# Mutating a minibinder against Immunity protein 26

The starting design is a 70-residue minibinder whose three helices sit against strands and loops of Immunity protein 26 from Paenibacillus. All structures and binding outcomes here come from computation, not measurement.

Target sequence: MPKKKIESQMGDIFSIAIDDEKFCYGQIVGMDTIVIYDIVVNEGQSIEDITSSSIMFLVHTTDAYIEDGKWHLLGNAPVSENIEFPQYKTYTLDGYVIINHNSNKLRKENKVEETSLTGKKSYTPNVVEEAVKSKFIRNEETPFTQRFLYTK

Starting binder: SEEERKEFIEAIKEALELIKEVEKITEKGEFTEKDLRKIIRTNFFIENLLGVSLKEFHKRIKYYKKIIKQ

A model of the two together, with the target as the first chain:
């Protein structure tokens, strides 16, 4: 059966199967940016309960697993206005630029080699899966899982 | 292995096409959200599939072009 790619949208809620019976949940909250909620269940969960949970991870990743259905799309909800997004930088072939969440314009960093901002680190969706399993299933607190923790 | 080599060559070819798009965007001086997404995803693609930063890949671009001609 041909696979149909799903076009993802801001606010999309999805589930990740983390073992044979348990799920965790995420939401698209920005351009190539998801949160993972601090909730794990072995049965379905309402979108209201998911989005009322604390945020465990904020992660830069692609929507590839949402588009191909490996992460199951559940619905959509408004993105919380209270999320604090860090600023990042990215390489543009002639230097770095500052990334602001939801900005349609970029502020070019005048000091191109300035390193005061955290470089944007993105992860493949399979690495995100390993992080949620490490945290939710194995209860690991390692430098690996700490990279994803939402700053409070 | 020969399959790993073929996958590597195909990744380089795609990276070279993506870099052409990023070059056009970089010349503009001001980026739309779509432009930014392309730049970020290009950085991600090259790091994930080629194991090097976009900066490093671009610095050695002539070397990569020679690999795919063989």
């Amino acid at each position: 059966m041909p696979k149909k790619k799903i076009e993802s949208q801001m606010g999309d809620i999805f589930s990740i199967a983390i073992d044979d019976e348990k799920f965790c949940y995420g939401q698209i909250v920005g351009m190539d940016t998801i949160v993972i909620y601090d909730i794990v269940v072995n049965e379905g969960q309402s979108i209201e309960d998911i989005t009322s949970s604390s945020i465990m991870f904020l992660v830069h990743t692609t929507d590839a697993y949402i588009e191909d259905g490996k992460w199951h799309l559940l619905g959509n909800a408004p993105v919380s206005e209270n999320i604090e997004f860090p600023q990042y930088k990215t390489y543009t072939l002639d230097g770095y630029v500052i990334i602001n969440h939801n900005s349609n314009k970029l502020r070019k960093e005048n000091k191109v080699e300035e390193t005061s901002l955290t470089g944007k680190k993105s992860y493949t969706p399979n690495v995100v899966e390993e992080a949620v399993k490490s945290k939710f299933i194995r209860n690991e607190e390692t430098p690996f899982t700490q990279r994803f923790l939402y700053t409070k | 292995s020969e399959e790993e080599r073929k996958e590597f060559i195909e990744a380089i070819k795609e990276a070279l096409e993506l870099i052409k798009e990023v070059e056009k965007i970089t010349e503009k001086g001001e980026f739309t959200e779509k432009d930014l997404r392309k730049i970020i995803r290009t950085n991600f693609f090259i790091e994930n599939l080629l194991g090097v930063s976009l900066k490093e890949f671009h610095k050695r671009i002539k070397y990569y072009k020679k690999i795919i001609k063989q």

On the binder's first helix, Val22 and Glu23 touch target Leu93, and Thr26 touches target Asp94. In the following loop, Glu30 pairs with target Lys105, while Phe31 rests on target Thr92, Val97 and Leu106. The second helix, from Leu36 to Phe44, crosses a broad surface that includes target Met31, Asp32, Asp63, Thr90 and Ile99. The third lies against target Tyr91 and Leu93.

Each step mutates the best binder so far, called the template. Mutations always refer to the binder, and the target's residues are identified as such.

## Step 1: Asn43Glu + Lys55Pro

Problem: Does Asn43Glu + Lys55Pro retain less predicted affinity than the template?

Solution: Yes, far less, and the template stays. Asn43 hydrogen-bonds to target Thr90 and the backbone of Tyr91, while Lys55 leans on that tyrosine. The variant has no reliable placement. Glutamate lacks asparagine's hydrogen-bond donor and proline disrupts helices, so either could be responsible.

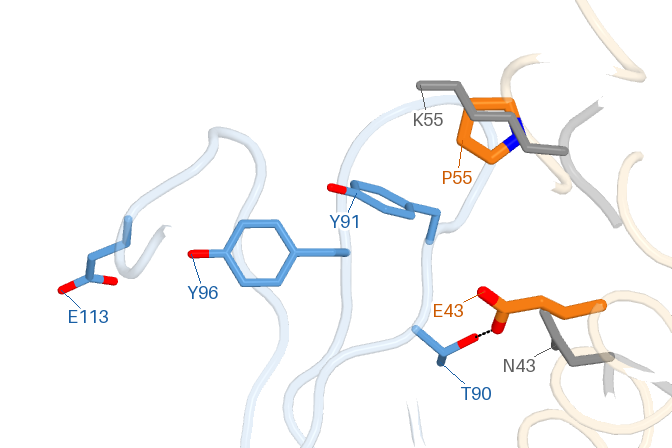
Asn43Glu + Lys55Pro near target Thr90, Tyr91 and Tyr96, with old side chains gray, new ones orange and target residues blue. Only one of the repeated predictions is pictured each time, with dashes for its possible hydrogen bonds; a bond that most other predictions lack is treated as absent in the text.

## Step 2: Arg41Lys + Leu54His

Problem: Where does Arg41Lys + Leu54His land relative to the template?

Solution: Far below it in predicted binding, so it is dropped. Arg41 forms salt bridges with target Asp32 and Asp63, and Leu54 packs against target Tyr91 and Leu93. The new pose is uncertain. Lysine preserves the charge, whereas histidine brings polarity to a greasy contact and may be the costlier change.

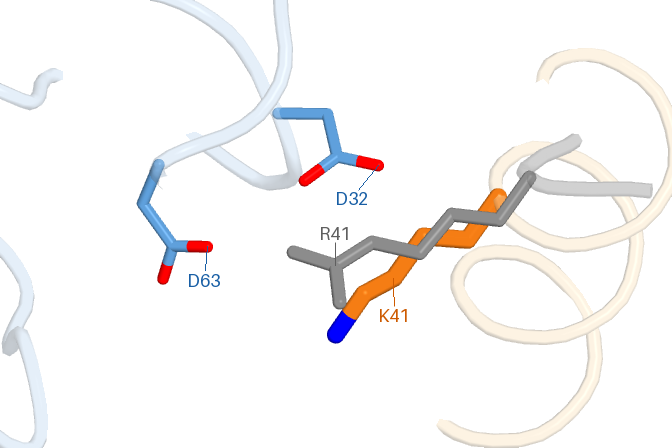
Arg41Lys beside target Asp32 and Asp63, with the variant laid onto the earlier pose.

## Step 3: Glu33Lys + Ile39Leu

Problem: Does Glu33Lys + Ile39Leu weaken or strengthen the modelled grip?

Solution: It weakens it, and neither mutation is kept. Glu33 only grazes target Met31 and Asn104, while Ile39 rests on target Thr92. With no dependable pose for the variant, the contacts cannot distinguish the effect of reversing a charge from that of reshaping a hydrophobic side chain.

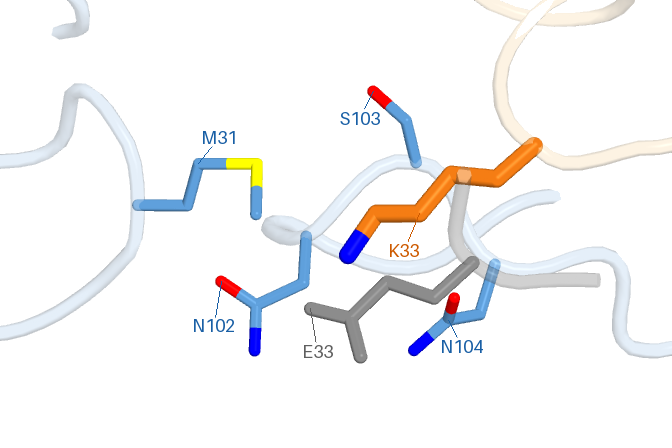
Glu33Lys near target Met31, Asn102, Ser103 and Asn104.

## Step 4: Thr32Tyr + Asn48Met

Problem: Thr32Tyr + Asn48Met: keep or toss?

Solution: Toss; predicted binding worsens. The binder's loop residue Thr32 just brushes target Asn104, and Asn48 on the second helix just brushes target Thr124. The larger replacements yield no convincing complex, and such faint original contacts do not explain the loss.

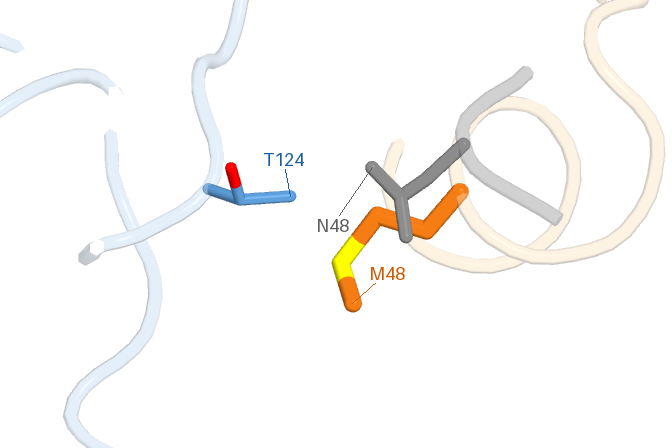
Asn48Met beside target Thr124, with the variant superimposed on the earlier pose.

## Step 5: Ile40Asp + Lys55Phe

Problem: Is Ile40Asp + Lys55Phe expected to hold less affinity than the template?

Solution: Yes, it holds less and is set aside. Ile40 nestles against target Thr90, Ile99 and Lys120, and Lys55 touches target Tyr91. The variant's position is unresolved. Burying aspartate at a largely nonpolar contact is a plausible cost, though phenylalanine may contribute.

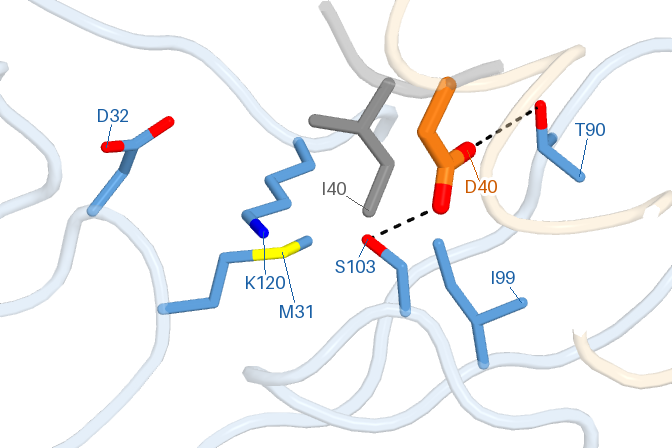
Ile40Asp among target residues including Thr90, Ile99 and Lys120.

## Step 6: Leu54Phe + His58Arg

Problem: Where does Leu54Phe + His58Arg fall against the template?

Solution: Far below it in the prediction, so the template stands. Binder Leu54 and His58 both cover target Leu93, with Leu54 also reaching target Tyr91. No trustworthy pose emerges after the change. Arginine's long, charged side chain may suit this hydrophobic patch poorly, but its effect is not isolated.

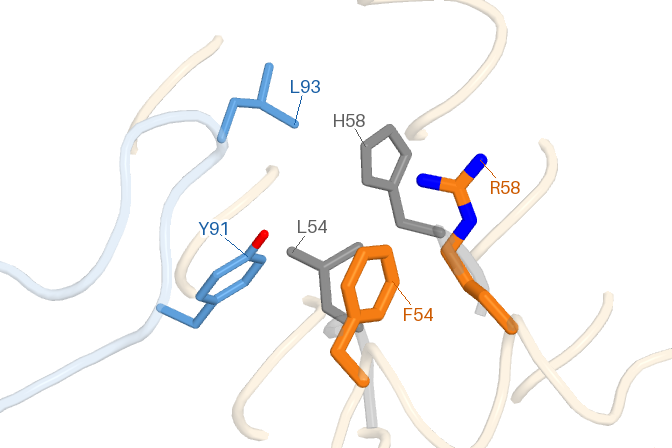
Leu54Phe + His58Arg beside target Tyr91 and Leu93.

## Step 7: Ile39Thr + Leu54Gln

Problem: Does Ile39Thr + Leu54Gln loosen or tighten the predicted hold?

Solution: It loosens it greatly and is discarded. Ile39 meets target Thr92, between the target's Tyr91 and Leu93, which Leu54 covers. The variant cannot be placed with confidence. Threonine keeps isoleucine's branched shape, while glutamine replaces a hydrocarbon tip with an amide, making position 54 the likelier cause.

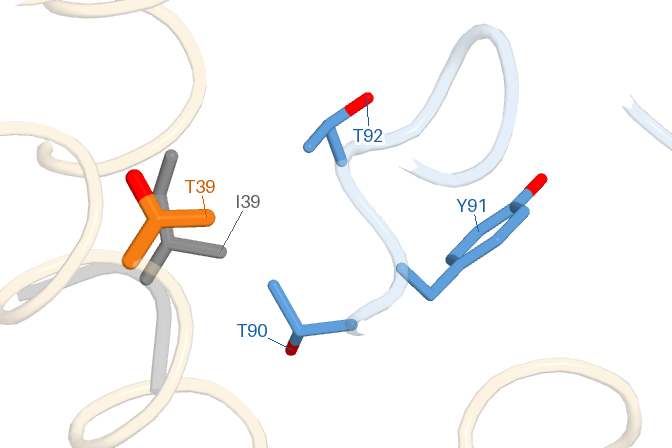
Ile39Thr near target Thr90, Tyr91 and Thr92, with the variant overlaid on the earlier pose.

## Step 8: Glu23Ile + Arg41Gln

Problem: Glu23Ile + Arg41Gln: keep or toss, binding-wise?

Solution: Toss; modelled binding drops sharply. Glu23 lies against target Leu93, and Arg41 pairs with target Asp32 and Asp63. The resulting arrangement is unclear. Neutral glutamine cannot form salt bridges, which may matter in this template, although isoleucine's share is unknown.

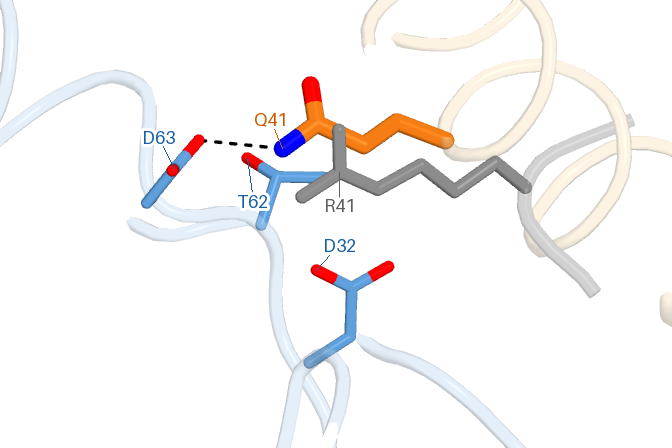
Arg41Gln near target Asp32, Thr62 and Asp63.

## Step 9: Arg37Val + Phe44Asn

Problem: Does Arg37Val + Phe44Asn retain less predicted affinity than the template?

Solution: No, it holds more and becomes the template. Arg37 touches target Met31 and pairs with target Asp32 and Asp63, whereas Val37 merely skims target Ser103. Phe44 packs on target Thr62, Ser122, Tyr123 and Thr124, whereas Asn44 hydrogen-bonds to target Lys121 and the backbone of Lys120.

The binder also shifts. Its Glu47 gains a salt bridge with target Lys121, its Leu36 trades target Met31 and Leu106 for Lys105, and its Arg41 loses the bridge to target Asp32. Two smaller side chains apparently allow a better seating, though neither can take the credit alone.

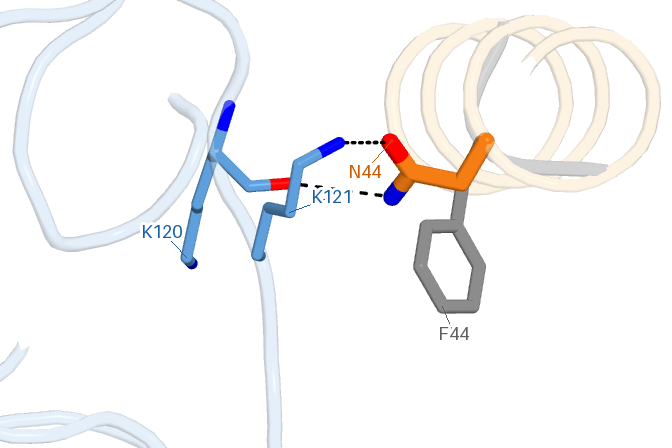
Phe44Asn beside target Lys120 and Lys121, with the old binder laid onto the new pose.

## Step 10: Glu33Trp + Leu36Met

Problem: Where does Glu33Trp + Leu36Met land relative to the template?

Solution: Far below it in computed binding, and it goes no further. Glu33 has only glancing contact with target Met31 and Asn104, while Leu36 lies against target Lys105. The variant finds no clear seat. Tryptophan may be too bulky here, or flexible methionine may pack less well than leucine.

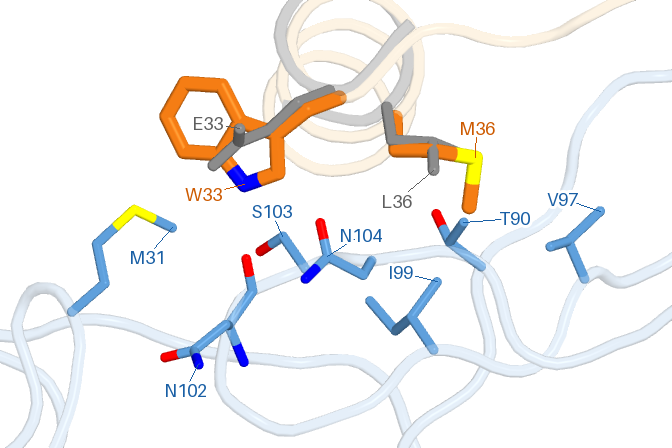
Glu33Trp + Leu36Met near target Met31, Ile99 and Asn104, with the variant placed on the earlier pose.

## Step 11: Thr26Asn + Ile40Val

Problem: Does Thr26Asn + Ile40Val weaken or strengthen the modelled grip?

Solution: It strengthens it, and both mutations carry forward. Asn26 keeps the hydrogen bond that Thr26 makes to the backbone of target Thr92, but gives up contact with target Asp94. Val40 stays on target Thr90 and exchanges target Ile99 for Lys120. Binder Val37 now reaches target Met31. The smaller valine may let the second helix settle more snugly, although the asparagine could matter too.

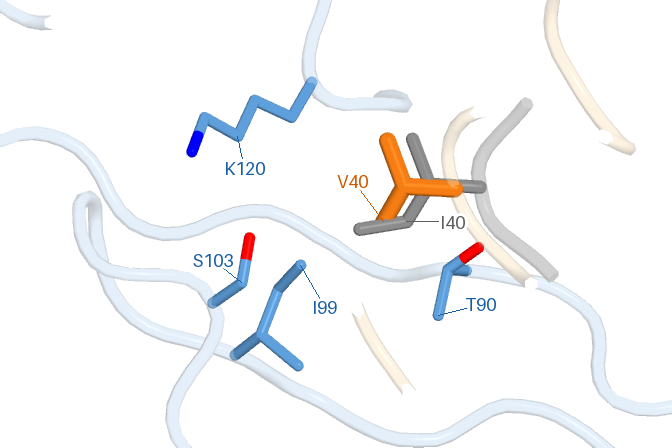
Ile40Val among target Thr90, Ile99, Ser103 and Lys120.

## Step 12: Val40Leu + Asn43Leu

Problem: Val40Leu + Asn43Leu: keep or toss?

Solution: Toss; predicted binding falls steeply. Val40 fits against target Thr90 and Lys120. Asn43 packs on target Tyr91 and hydrogen-bonds to its backbone and to target Thr90. The variant lacks a credible pose. Leucine cannot make those bonds at position 43, and its different branching may fit poorly at 40.

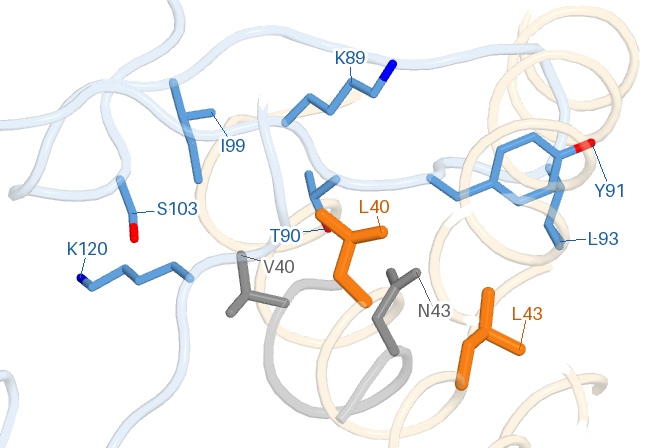
Val40Leu + Asn43Leu near target Thr90, Tyr91 and Lys120, with the variant overlaid on the earlier pose.

## Step 13: Glu33Gln + Lys55Glu

Problem: Is Glu33Gln + Lys55Glu expected to hold less affinity than the template?

Solution: No, it holds more and is the new template. Where Glu33 scarcely reaches target Asn104, Gln33 packs on target Met31 and Asn104 and hydrogen-bonds to the backbone of Asn102. Glu55 keeps lysine's packing on target Tyr91 and Tyr96 and adds a hydrogen bond to Tyr96. Binder His58 also gains contact with target Tyr91.

Glutamine can donate to a backbone carbonyl, and glutamate can accept from a tyrosine hydroxyl, so both mutations plausibly help.

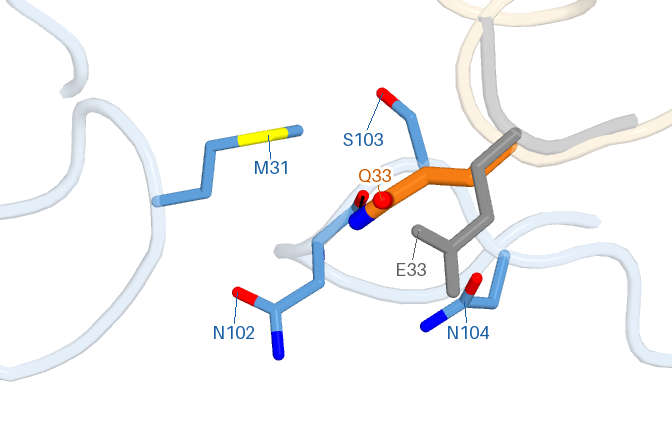
Glu33Gln beside target Met31, Asn102, Ser103 and Asn104.

## Step 14: Gln33His + Ile39Thr

Problem: Where does Gln33His + Ile39Thr stand relative to the template?

Solution: On par in predicted binding, so the template stays. His33 preserves the bond to the backbone of target Asn102 and the contact with Asn104, swapping target Met31 for Ser103. Thr39 packs on target Thr92 as isoleucine does. Binder Val22, Glu23 and Leu36 gain contacts with target Thr92, Leu93 and Val97, respectively, without net benefit. Threonine's acceptability here suggests that Leu54Gln drives the loss in step 7, although the templates differ.

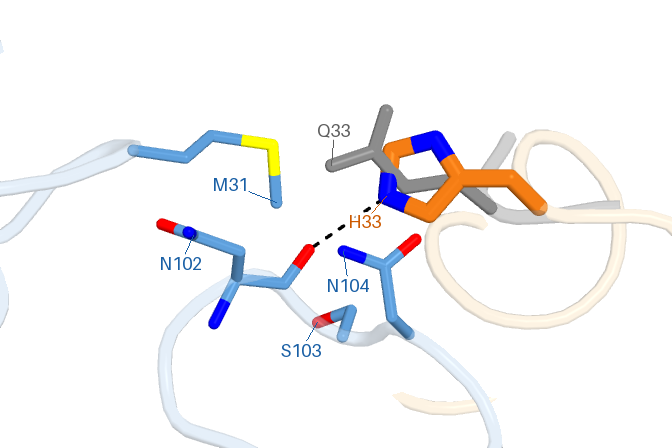
Gln33His beside target Met31, Asn102, Ser103 and Asn104.

## Step 15: Leu54Phe + His58Leu

Problem: Does Leu54Phe + His58Leu loosen or tighten the predicted hold?

Solution: Neither; it is essentially unchanged, and the template is retained. Both new side chains cover target Tyr91 and Leu93 like the old ones, and binder Glu23 and Asn26 also come to touch target Leu93. The patch seems to accept different hydrophobic shapes. This points toward arginine as the difficulty in step 6, though that step uses an earlier template.

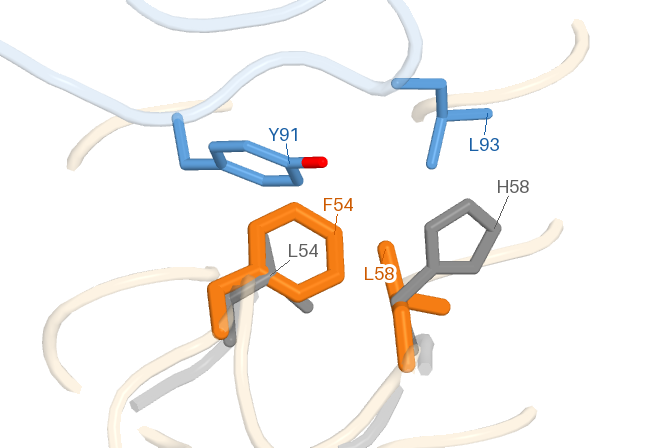
Leu54Phe + His58Leu against target Tyr91 and Leu93.

## Step 16: Gln33Met + Ile39Leu

Problem: Gln33Met + Ile39Leu: keep or toss, binding-wise?

Solution: Toss; computed binding worsens. Met33 loses glutamine's backbone hydrogen bond and packing, and only brushes target Asn102, Ser103 and Asn104. Leu39 still meets target Thr92, but binder Leu54 slips off target Leu93. The missing bond is a likely cost, yet Ile39Leu also accompanies the decline in step 3 and may share responsibility.

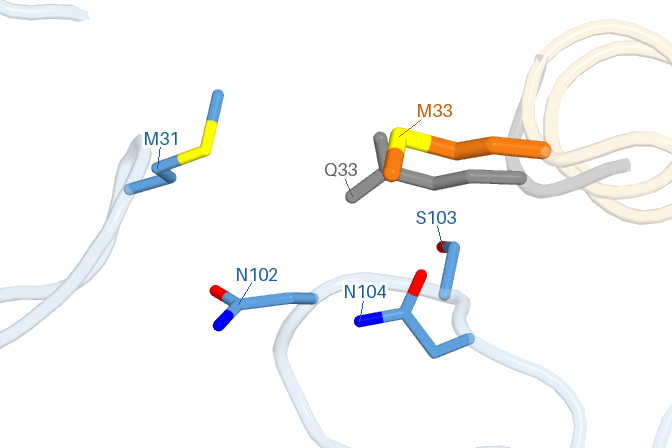
Gln33Met near target Met31, Asn102, Ser103 and Asn104.

## Step 17: Val40His + Glu55Met

Problem: Does Val40His + Glu55Met retain less modelled affinity than the template?

Solution: Yes, much less, and it is dropped. Val40 sits against target Thr90 and Lys120, while Glu55 touches target Tyr91 and bonds to Tyr96. How the variant docks is uncertain. Histidine may crowd the space valine occupies, and methionine is a poor partner for a tyrosine hydroxyl.

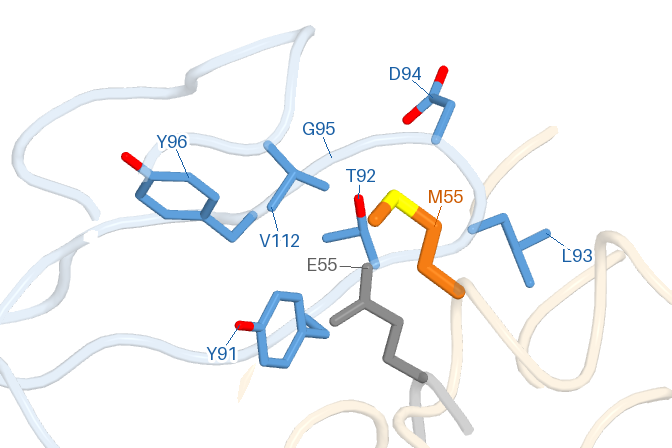
Glu55Met near target residues including Tyr91 and Tyr96.

## Step 18: Asn26Thr + Leu54Asp

Problem: Where does Asn26Thr + Leu54Asp land relative to the template?

Solution: Far below it in the prediction, so neither mutation stays. Asn26 bonds to the backbone of target Thr92, but Thr26 makes no lasting contact. Asp54 keeps leucine's contact with target Tyr91 and loses Leu93. The binder moves, pulling its Val22, Gln33 and Leu36 off target Leu93, Met31 and Ile99, respectively. Since earlier templates accommodate Thr26, the charge on the hydrophobic patch is the likelier cause.

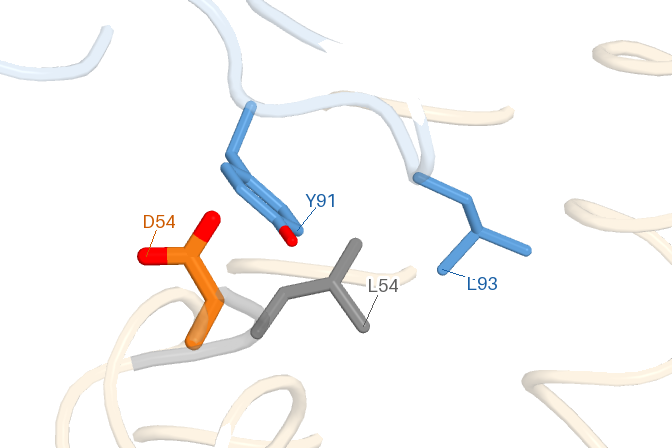
Leu54Asp beside target Tyr91 and Leu93.

## Step 19: Ile39Asp + Glu55Arg

Problem: Does Ile39Asp + Glu55Arg weaken or strengthen the modelled grip?

Solution: It weakens it greatly, and the template stands. Ile39 rests on target Thr92, and Glu55 lies on target Tyr91 and Tyr96, bonding to the latter. No reliable complex is predicted. Aspartate may bury a charge at a packing site, while arginine removes the acceptor facing target Tyr96.

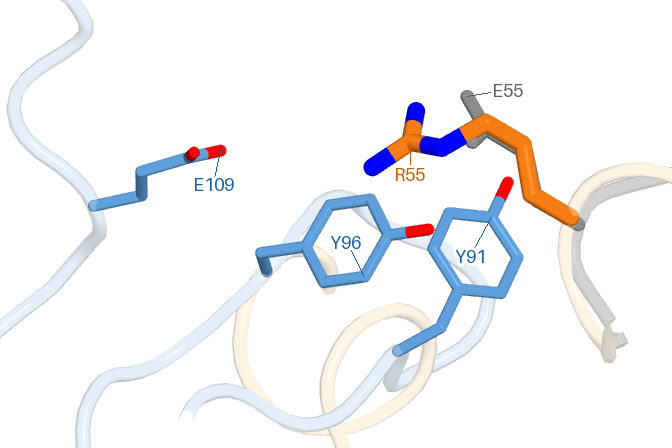
Glu55Arg near target Tyr91, Tyr96 and Glu109, with the variant laid onto the earlier pose.

## The final design

The best design is the template from step 13, carrying Thr26Asn + Glu33Gln + Arg37Val + Ile40Val + Phe44Asn + Lys55Glu. It is predicted to bind far better than the start, with a confidently modelled interface.

Final binder: SEEERKEFIEAIKEALELIKEVEKINEKGEFTQKDLVKIVRTNNFIENLLGVSLEEFHKRIKYYKKIIKQ

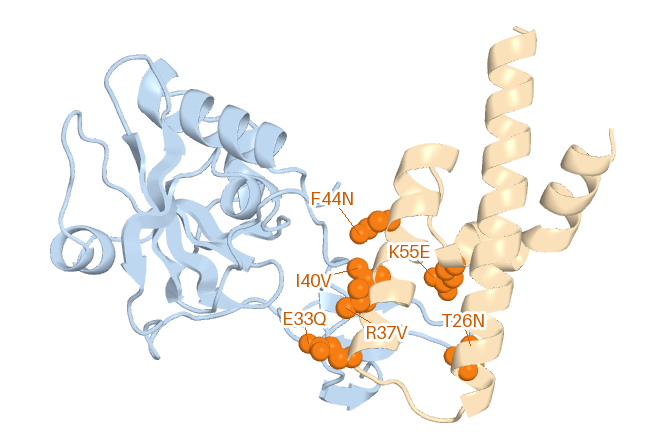
The whole final complex, with the target pale blue, the binder pale orange and side chains that differ from the start as orange spheres.

## What this target wants from a binder

The predictions favor close packing along the target's Thr90 to Leu93, with hydrogen bonds around it. Because mutations come in pairs, preferences at single positions remain inferences.

Target Tyr91 and Leu93 suit leucine or phenylalanine at binder position 54, with histidine or leucine at 58 and Val22 alongside. Target Thr92 suits Phe31 and a branched isoleucine or threonine at 39. Position 40 does best with compact valine against target Thr90 and Lys120, while Leu36 covers target Ile99 and Lys105.

Among polar contacts, the predictions favor binder Asn43 at target Thr90 and Tyr91, Asn26 at the backbone of target Thr92, and glutamine or histidine at 33 for the backbone of target Asn102. Binder Glu55 complements target Tyr96. Asn44 and Glu47 engage the target's Lys120–Lys121 loop in the pose reached with valine at 37, which does without the starting salt bridges to target Asp32 and Asp63.

The predictions argue against polar or charged residues at binder position 54, aspartate at 39 or 40, bulky rings at 40, arginine at 58, proline within the third helix, and replacements that remove the amide of Asn43.